Redesigning a nanobody against a DUF982 domain-containing protein

The target was a DUF982 domain-containing protein: MKRNTLRPFPAVTLVMGENGGTRRVNSVHQVAELLLEHWPVANGEDYVAAVRICLEAMLGAVPAEAVREALIKAAREAGISVMQ

The starting nanobody, numbered sequentially rather than by an antibody scheme, was: QWQLVESGGGLVQAGGSLRLSCTASGFDFSGYWRGWYRQTAGNEREWVALIDKRGHSFYADSVKGRFTISRDNAKNTVYLQMNSLKPEDTAVYYCTALSFQGDESLQIYWGQGTPVTVSS

Every structure and outcome here reflects a model's prediction, not a laboratory measurement.

1. The first candidate changed K to H at position 53 and R to L at position 54, both in CDR2, and ranked worse than the start. K53 had formed a salt bridge with target E37, while R54 had no regular partner. The model could not place the candidate reliably, so the cost of removing positive charge near E37 was only an inference.

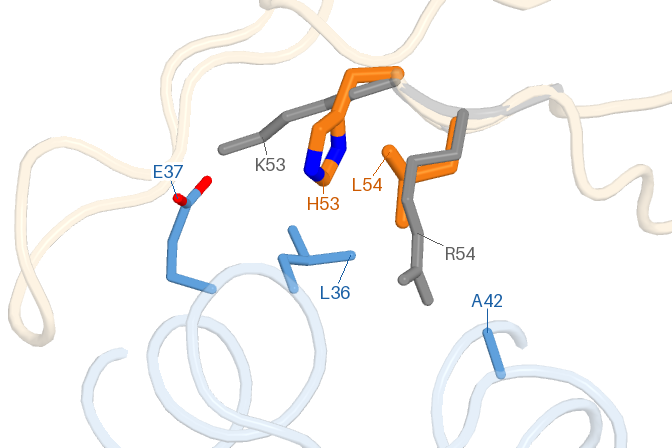
K to H at 53 and R to L at 54, overlaid on the earlier pose, with old side chains gray, new ones orange and target L36, E37 and A42 blue. Here and below, any dashes link polar atoms that lie close in one sampled model; the description keeps to bonds found in a majority of the models.

2. Changing W to L at position 33 in CDR1 and K to R at position 53 left predicted binding about unchanged. L33 still lay against target L36 but lost tryptophan's hydrogen bond to that backbone. R53 preserved the salt bridge to target E37. Both positions kept their basic chemistry, and the start remained the current lead.

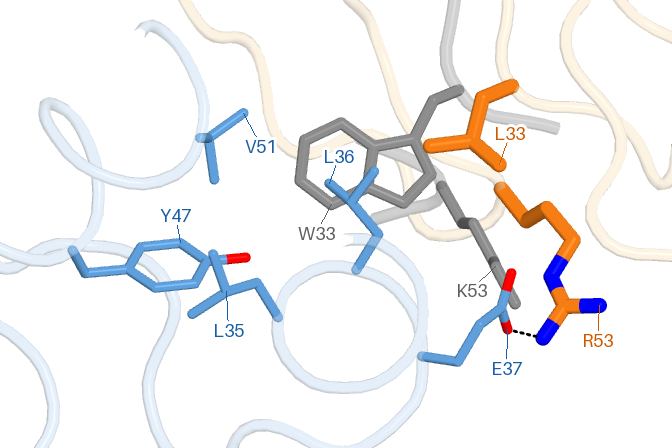
W to L at 33 and K to R at 53, with target L36, E37 and Y47.

3. With H to F at position 56 in CDR2 and S to L at position 105 in CDR3, the candidate ranked about level and was not kept. F56 met target A42 as histidine had. Backbone hydrogen bonds from binder positions 103 and 105 to target H29 disappeared, suggesting that they contributed little.

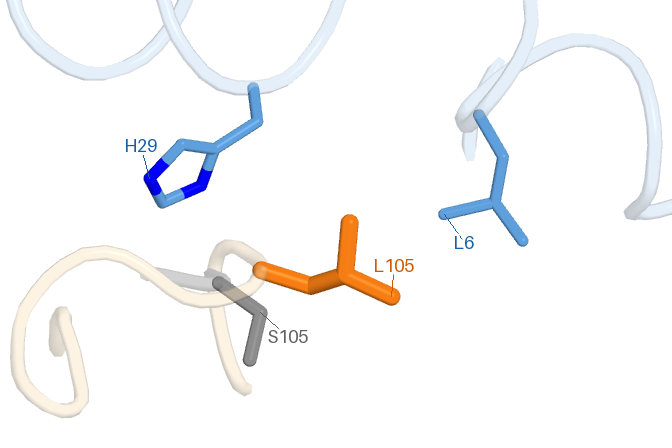
S to L at 105, with target L6 and H29.

4. A lone change of S to G at position 105 made no clear difference to predicted binding. The same backbone bonds to target H29 were lost, and glycine only grazed that residue. Serine appeared dispensable, but the current lead stood.

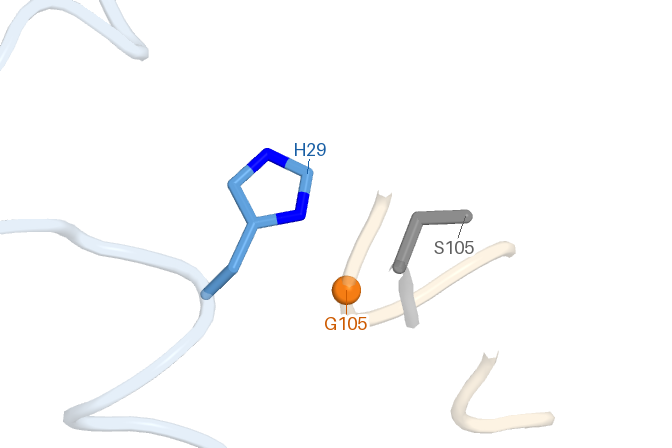
S to G at 105, with target H29.

5. Changing F to L at position 58 in CDR2 was predicted to strengthen binding. Phenylalanine had rested against target A42, Y47 and V48; leucine kept Y47 and reached V51, perhaps fitting this hydrophobic helix face better. Binder W33 gained a hydrogen bond to target E37, and framework W47 and W110 met target L55 and L59, respectively. Although the K53 salt bridge and some CDR3 contacts with target H29 were lost, this became the current lead.

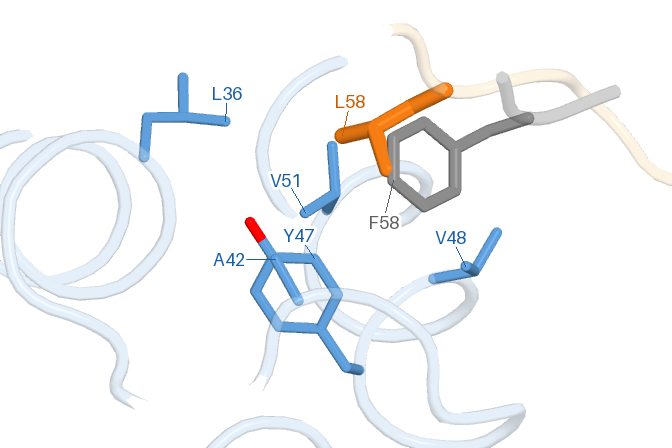
F to L at 58, with target A42, Y47, V48 and V51.

6. The next candidate combined W to L at position 33 with CDR3 changes of F to N at position 100, D to P at position 103 and E to G at position 104. The calculation disfavored it. F100 had covered target A32, E33 and L36, whereas the small, polar asparagine scarcely reached E33. L33 lost the hydrogen bond to target E37, and positions 103 and 104 had no lasting contacts either way. Lost packing was a plausible cause, though the pose also shifted.

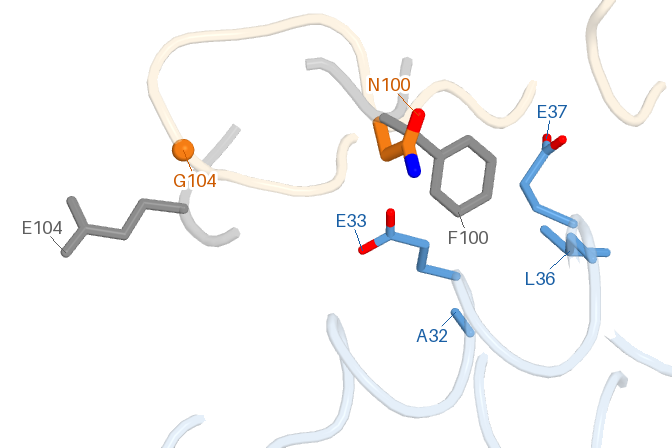
F to N at 100 and E to G at 104, with target A32, E33, L36 and E37.

7. Changing W to L at position 33, H to N at position 56, S to L at position 57 and D to G at position 103 reduced predicted binding. In a shifted pose, N56 gained a hydrogen bond to the backbone of target A42, but L33 could not bond to target E37 and binder W47 left target L55. Positions 57 and 103 stayed unengaged. No single change could be blamed.

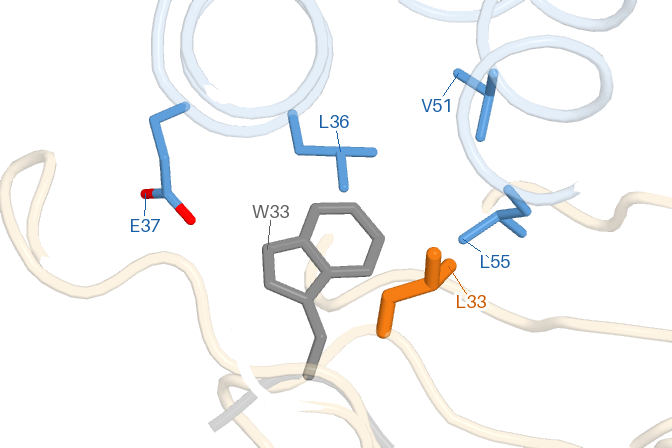
W to L at 33, with target L36, E37, V51 and L55.

8. On its own, S to L at position 105 ranked about the same as the current lead and was set aside. Serine had no consistent partner in this design, while leucine reached target L6. An added hydrophobic contact was evidently not enough to move the ranking.

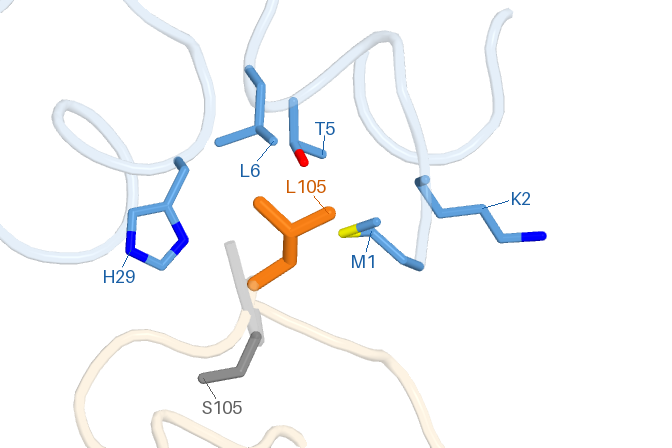
S to L at 105, with target K2, L6 and H29.

9. Changing L to W at position 50 in CDR2 and F to K at position 100 made the candidate far less likely to bind, by the model. L50 had touched target L55, and F100 had covered target A32, E33 and L36. No dependable arrangement emerged to explain the result. Tryptophan may have crowded the interface, and lysine may have put charge where a nonpolar ring fitted.

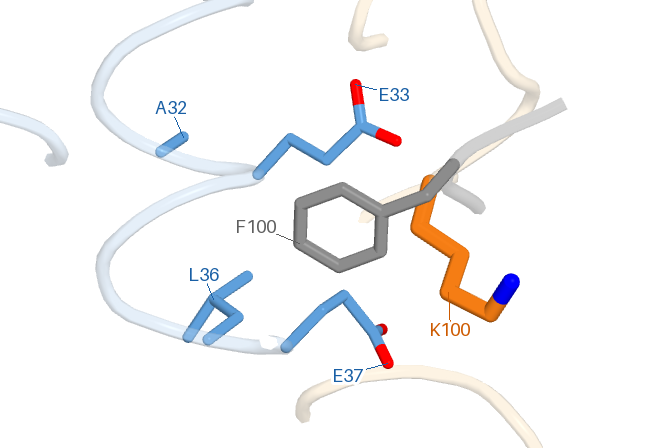
F to K at 100, with target A32, E33, L36 and E37.

10. Pairing W to I at position 33 with S to L at position 105 improved predicted binding. I33 kept contact with target L36 without bonding to E37, and L105 met target K2 and L6. Binder L58 added target V48, while L50 left target L55. Since L105 alone had been neutral, the gain pointed to isoleucine, at least in this pairing; its compact, beta-branched shape may have suited the site. Both changes entered the current lead.

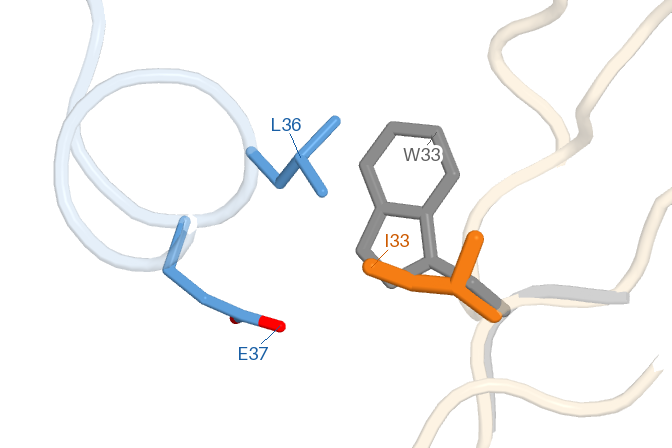
W to I at 33, with target L36 and E37.

11. In CDR3, L to F at position 98 and L to Y at position 105 were predicted to weaken binding. F98 settled against target L55, where leucine had only skimmed target L36 and M58. However, Y105 gave up target K2 and L6 for a faint touch on H29, and binder L58 lost target V48. These losses may have outweighed the new contact.

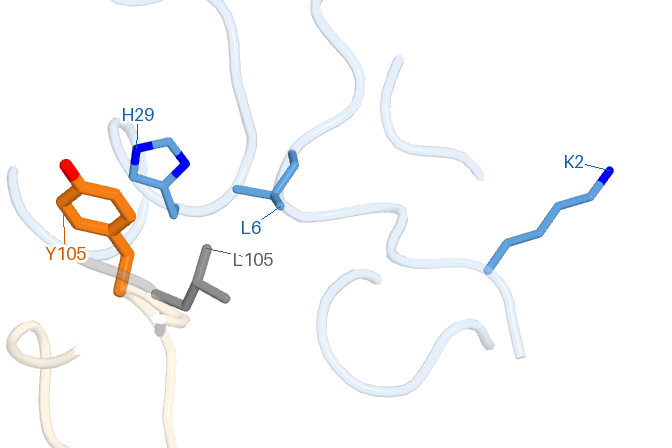
L to Y at 105, with target K2, L6 and H29.

12. A candidate with F to Y at position 100 and L to H at position 106, also in CDR3, ranked far worse. Y100 retained the ring's contacts and added a hydrogen bond to target E37. H106 touched target V28, H29 and M58 but lacked leucine's backbone bond to H29. The contacts hardly explained so large a drop, though burying polar groups can cost more than their bonds repay.

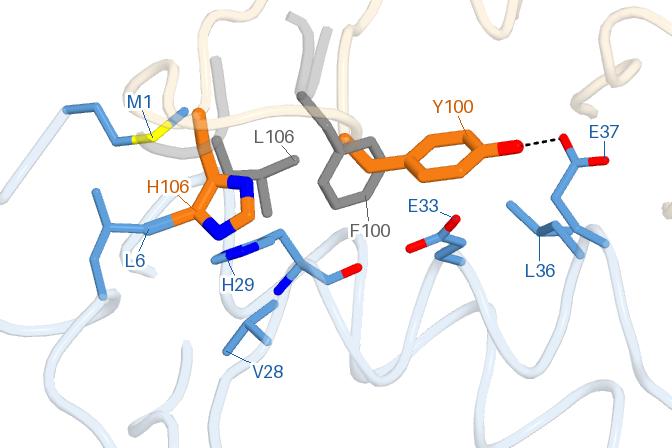
F to Y at 100 and L to H at 106, with the old binder overlaid on the new pose near target V28, H29 and E37.

13. Changing F to Y at position 100 and L to Y at position 106 was disfavored by the calculation. Y100 formed hydrogen bonds with target H29 and E37 but left A32. Y106 lost target M58 and the backbone bond to H29, only brushing H29 and L6. The new bonds apparently did not make up for looser packing.

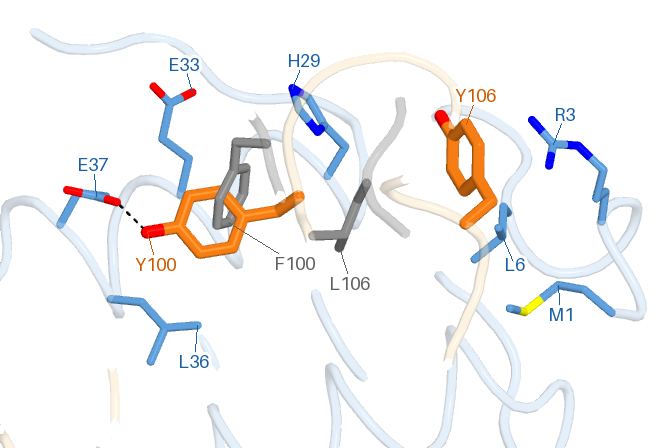
F to Y at 100 and L to Y at 106, with target L6, H29, L36 and E37.

14. The single change of L to R at position 58 sharply reduced predicted binding. Leucine had nestled among target Y47, V48 and V51; arginine kept only Y47, adding a hydrogen bond to it. A long, charged side chain was probably a poor match for this nonpolar patch.

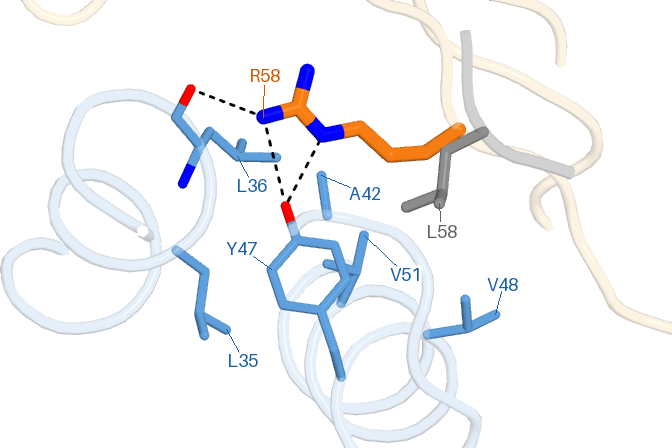
L to R at 58, with target Y47, V48 and V51.

15. With L to V at position 58 and Y to E at position 59 in CDR2, the candidate ranked worse. Valine reached target Y47 but neither V48 nor V51, while E59, like tyrosine, only grazed target V48. Binder L105 and W110 also lost target L6 and L59, respectively. Valine may have been too short, although the added charge could also have mattered.

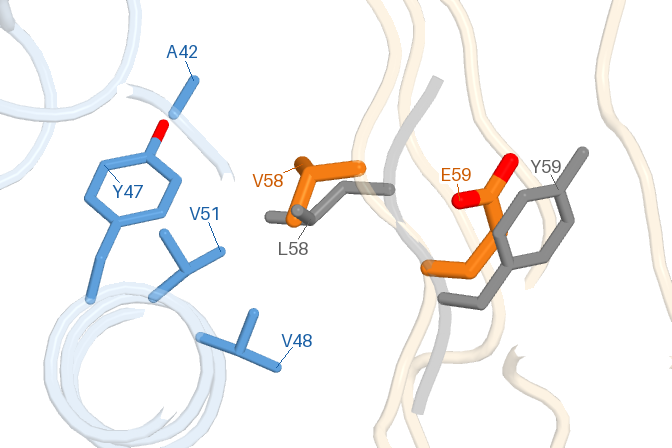
L to V at 58 and Y to E at 59, with target Y47, V48 and V51.

16. Changing G to I at position 31 in CDR1 and F to Y at position 100 was predicted to weaken binding greatly. Y100 bonded to target H29 and E37 but withdrew from A32 and L36, and binder L106 lost its backbone bond to target H29. Position 31 made no persistent contact either way, though replacing glycine might have strained the loop.

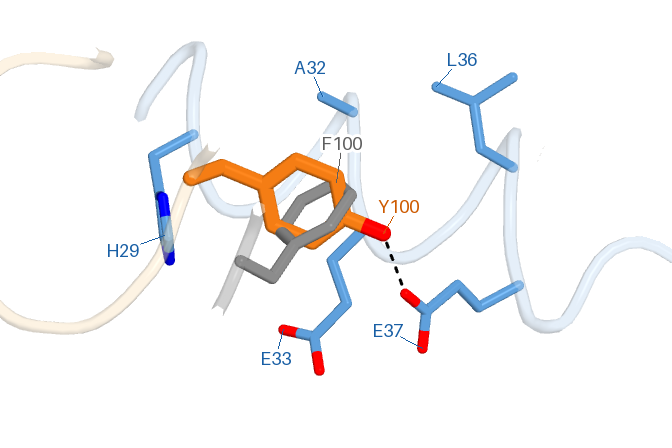
F to Y at 100, with target H29, A32, L36 and E37.

17. A candidate carrying F to W at position 100 and E to Q at position 104 was less likely to bind, by the model. W100 covered the same target residues as phenylalanine, and Q104 stayed at the fringe of target H29. Farther away, binder L58 lost target V48 and L105 lost target L6, hinting that the larger ring disturbed the fit.

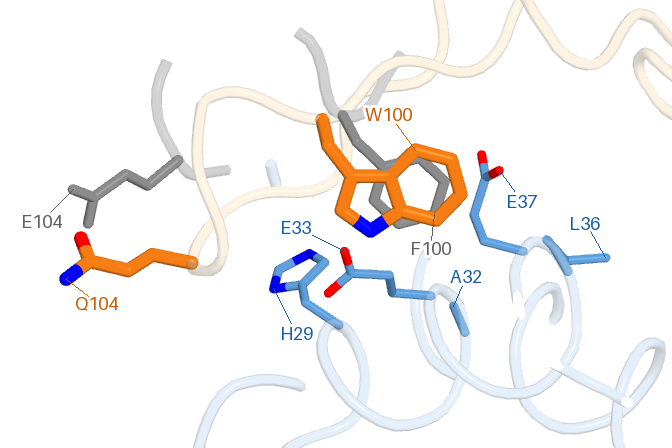
F to W at 100 and E to Q at 104, with target H29, A32, E33 and L36.

18. This candidate changed K to R at position 53, H to N at position 56, E to G at position 104 and L to Y at position 106. It ranked better and became the current lead. At previously idle positions, R53 formed a salt bridge with target E37 and N56 met target A42, while binder R54 bonded to the backbone of target W39. G104 traded a light touch on target H29 for light touches on K2, R3 and N4. Y106 lost the backbone bond but lay against target K2, H29 and M58. Each change had appeared in a neutral or poorer candidate, so the benefit may have depended on context.

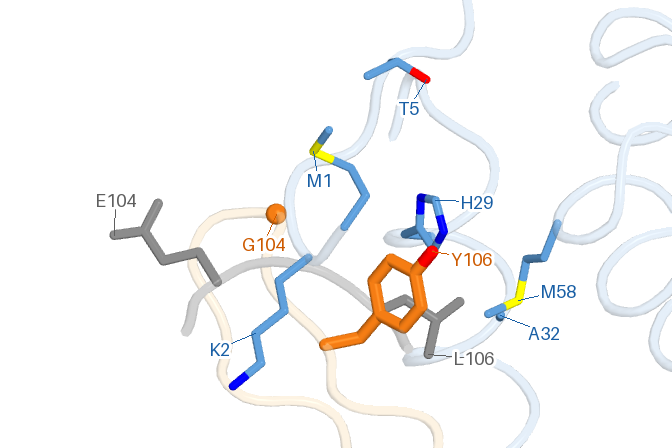
L to Y at 106 and E to G at 104, with target K2, H29 and M58.

Candidate 18 was the best design overall and ranked far better than the start. It carried I33, R53, N56, L58, G104, L105 and Y106: QWQLVESGGGLVQAGGSLRLSCTASGFDFSGYIRGWYRQTAGNEREWVALIDRRGNSLYADSVKGRFTISRDNAKNTVYLQMNSLKPEDTAVYYCTALSFQGDGLYQIYWGQGTPVTVSS

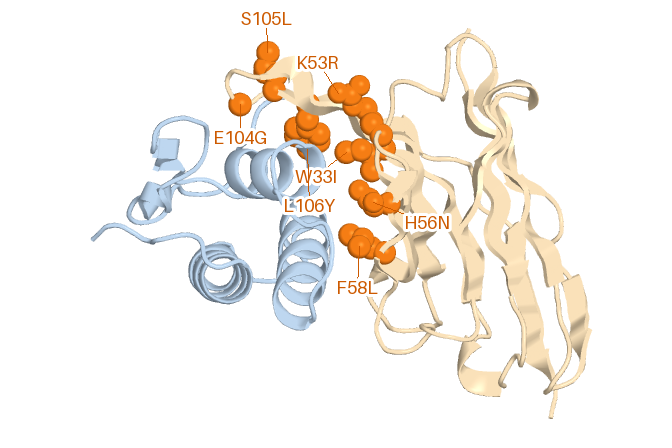
The final complex, with the target pale blue, the binder pale orange and side chains that differ from the start as orange spheres.

Against this target, the predictions favored a closely fitted hydrophobic core. The best-supported choices were binder L58 against target Y47 and V51, I33 against target L36, and F100 across target A32, E33, L36 and E37. Framework aromatics completed the surface, with W47 on target V48, R52 and L55, and Y37 and W110 on target L59. Around this core, the calculation favored, as a group, positive R53 beside target E37, small polar N56 at target A42, and G104, L105 and Y106 near the target's N-terminus.

The predictions argued against arginine at position 58 and, less directly, against valine there or bulk at position 50. Every candidate that replaced F100 ranked worse, although each carried other changes too. Extra hydrogen bonds were an unreliable guide, especially when they came at the expense of nonpolar packing.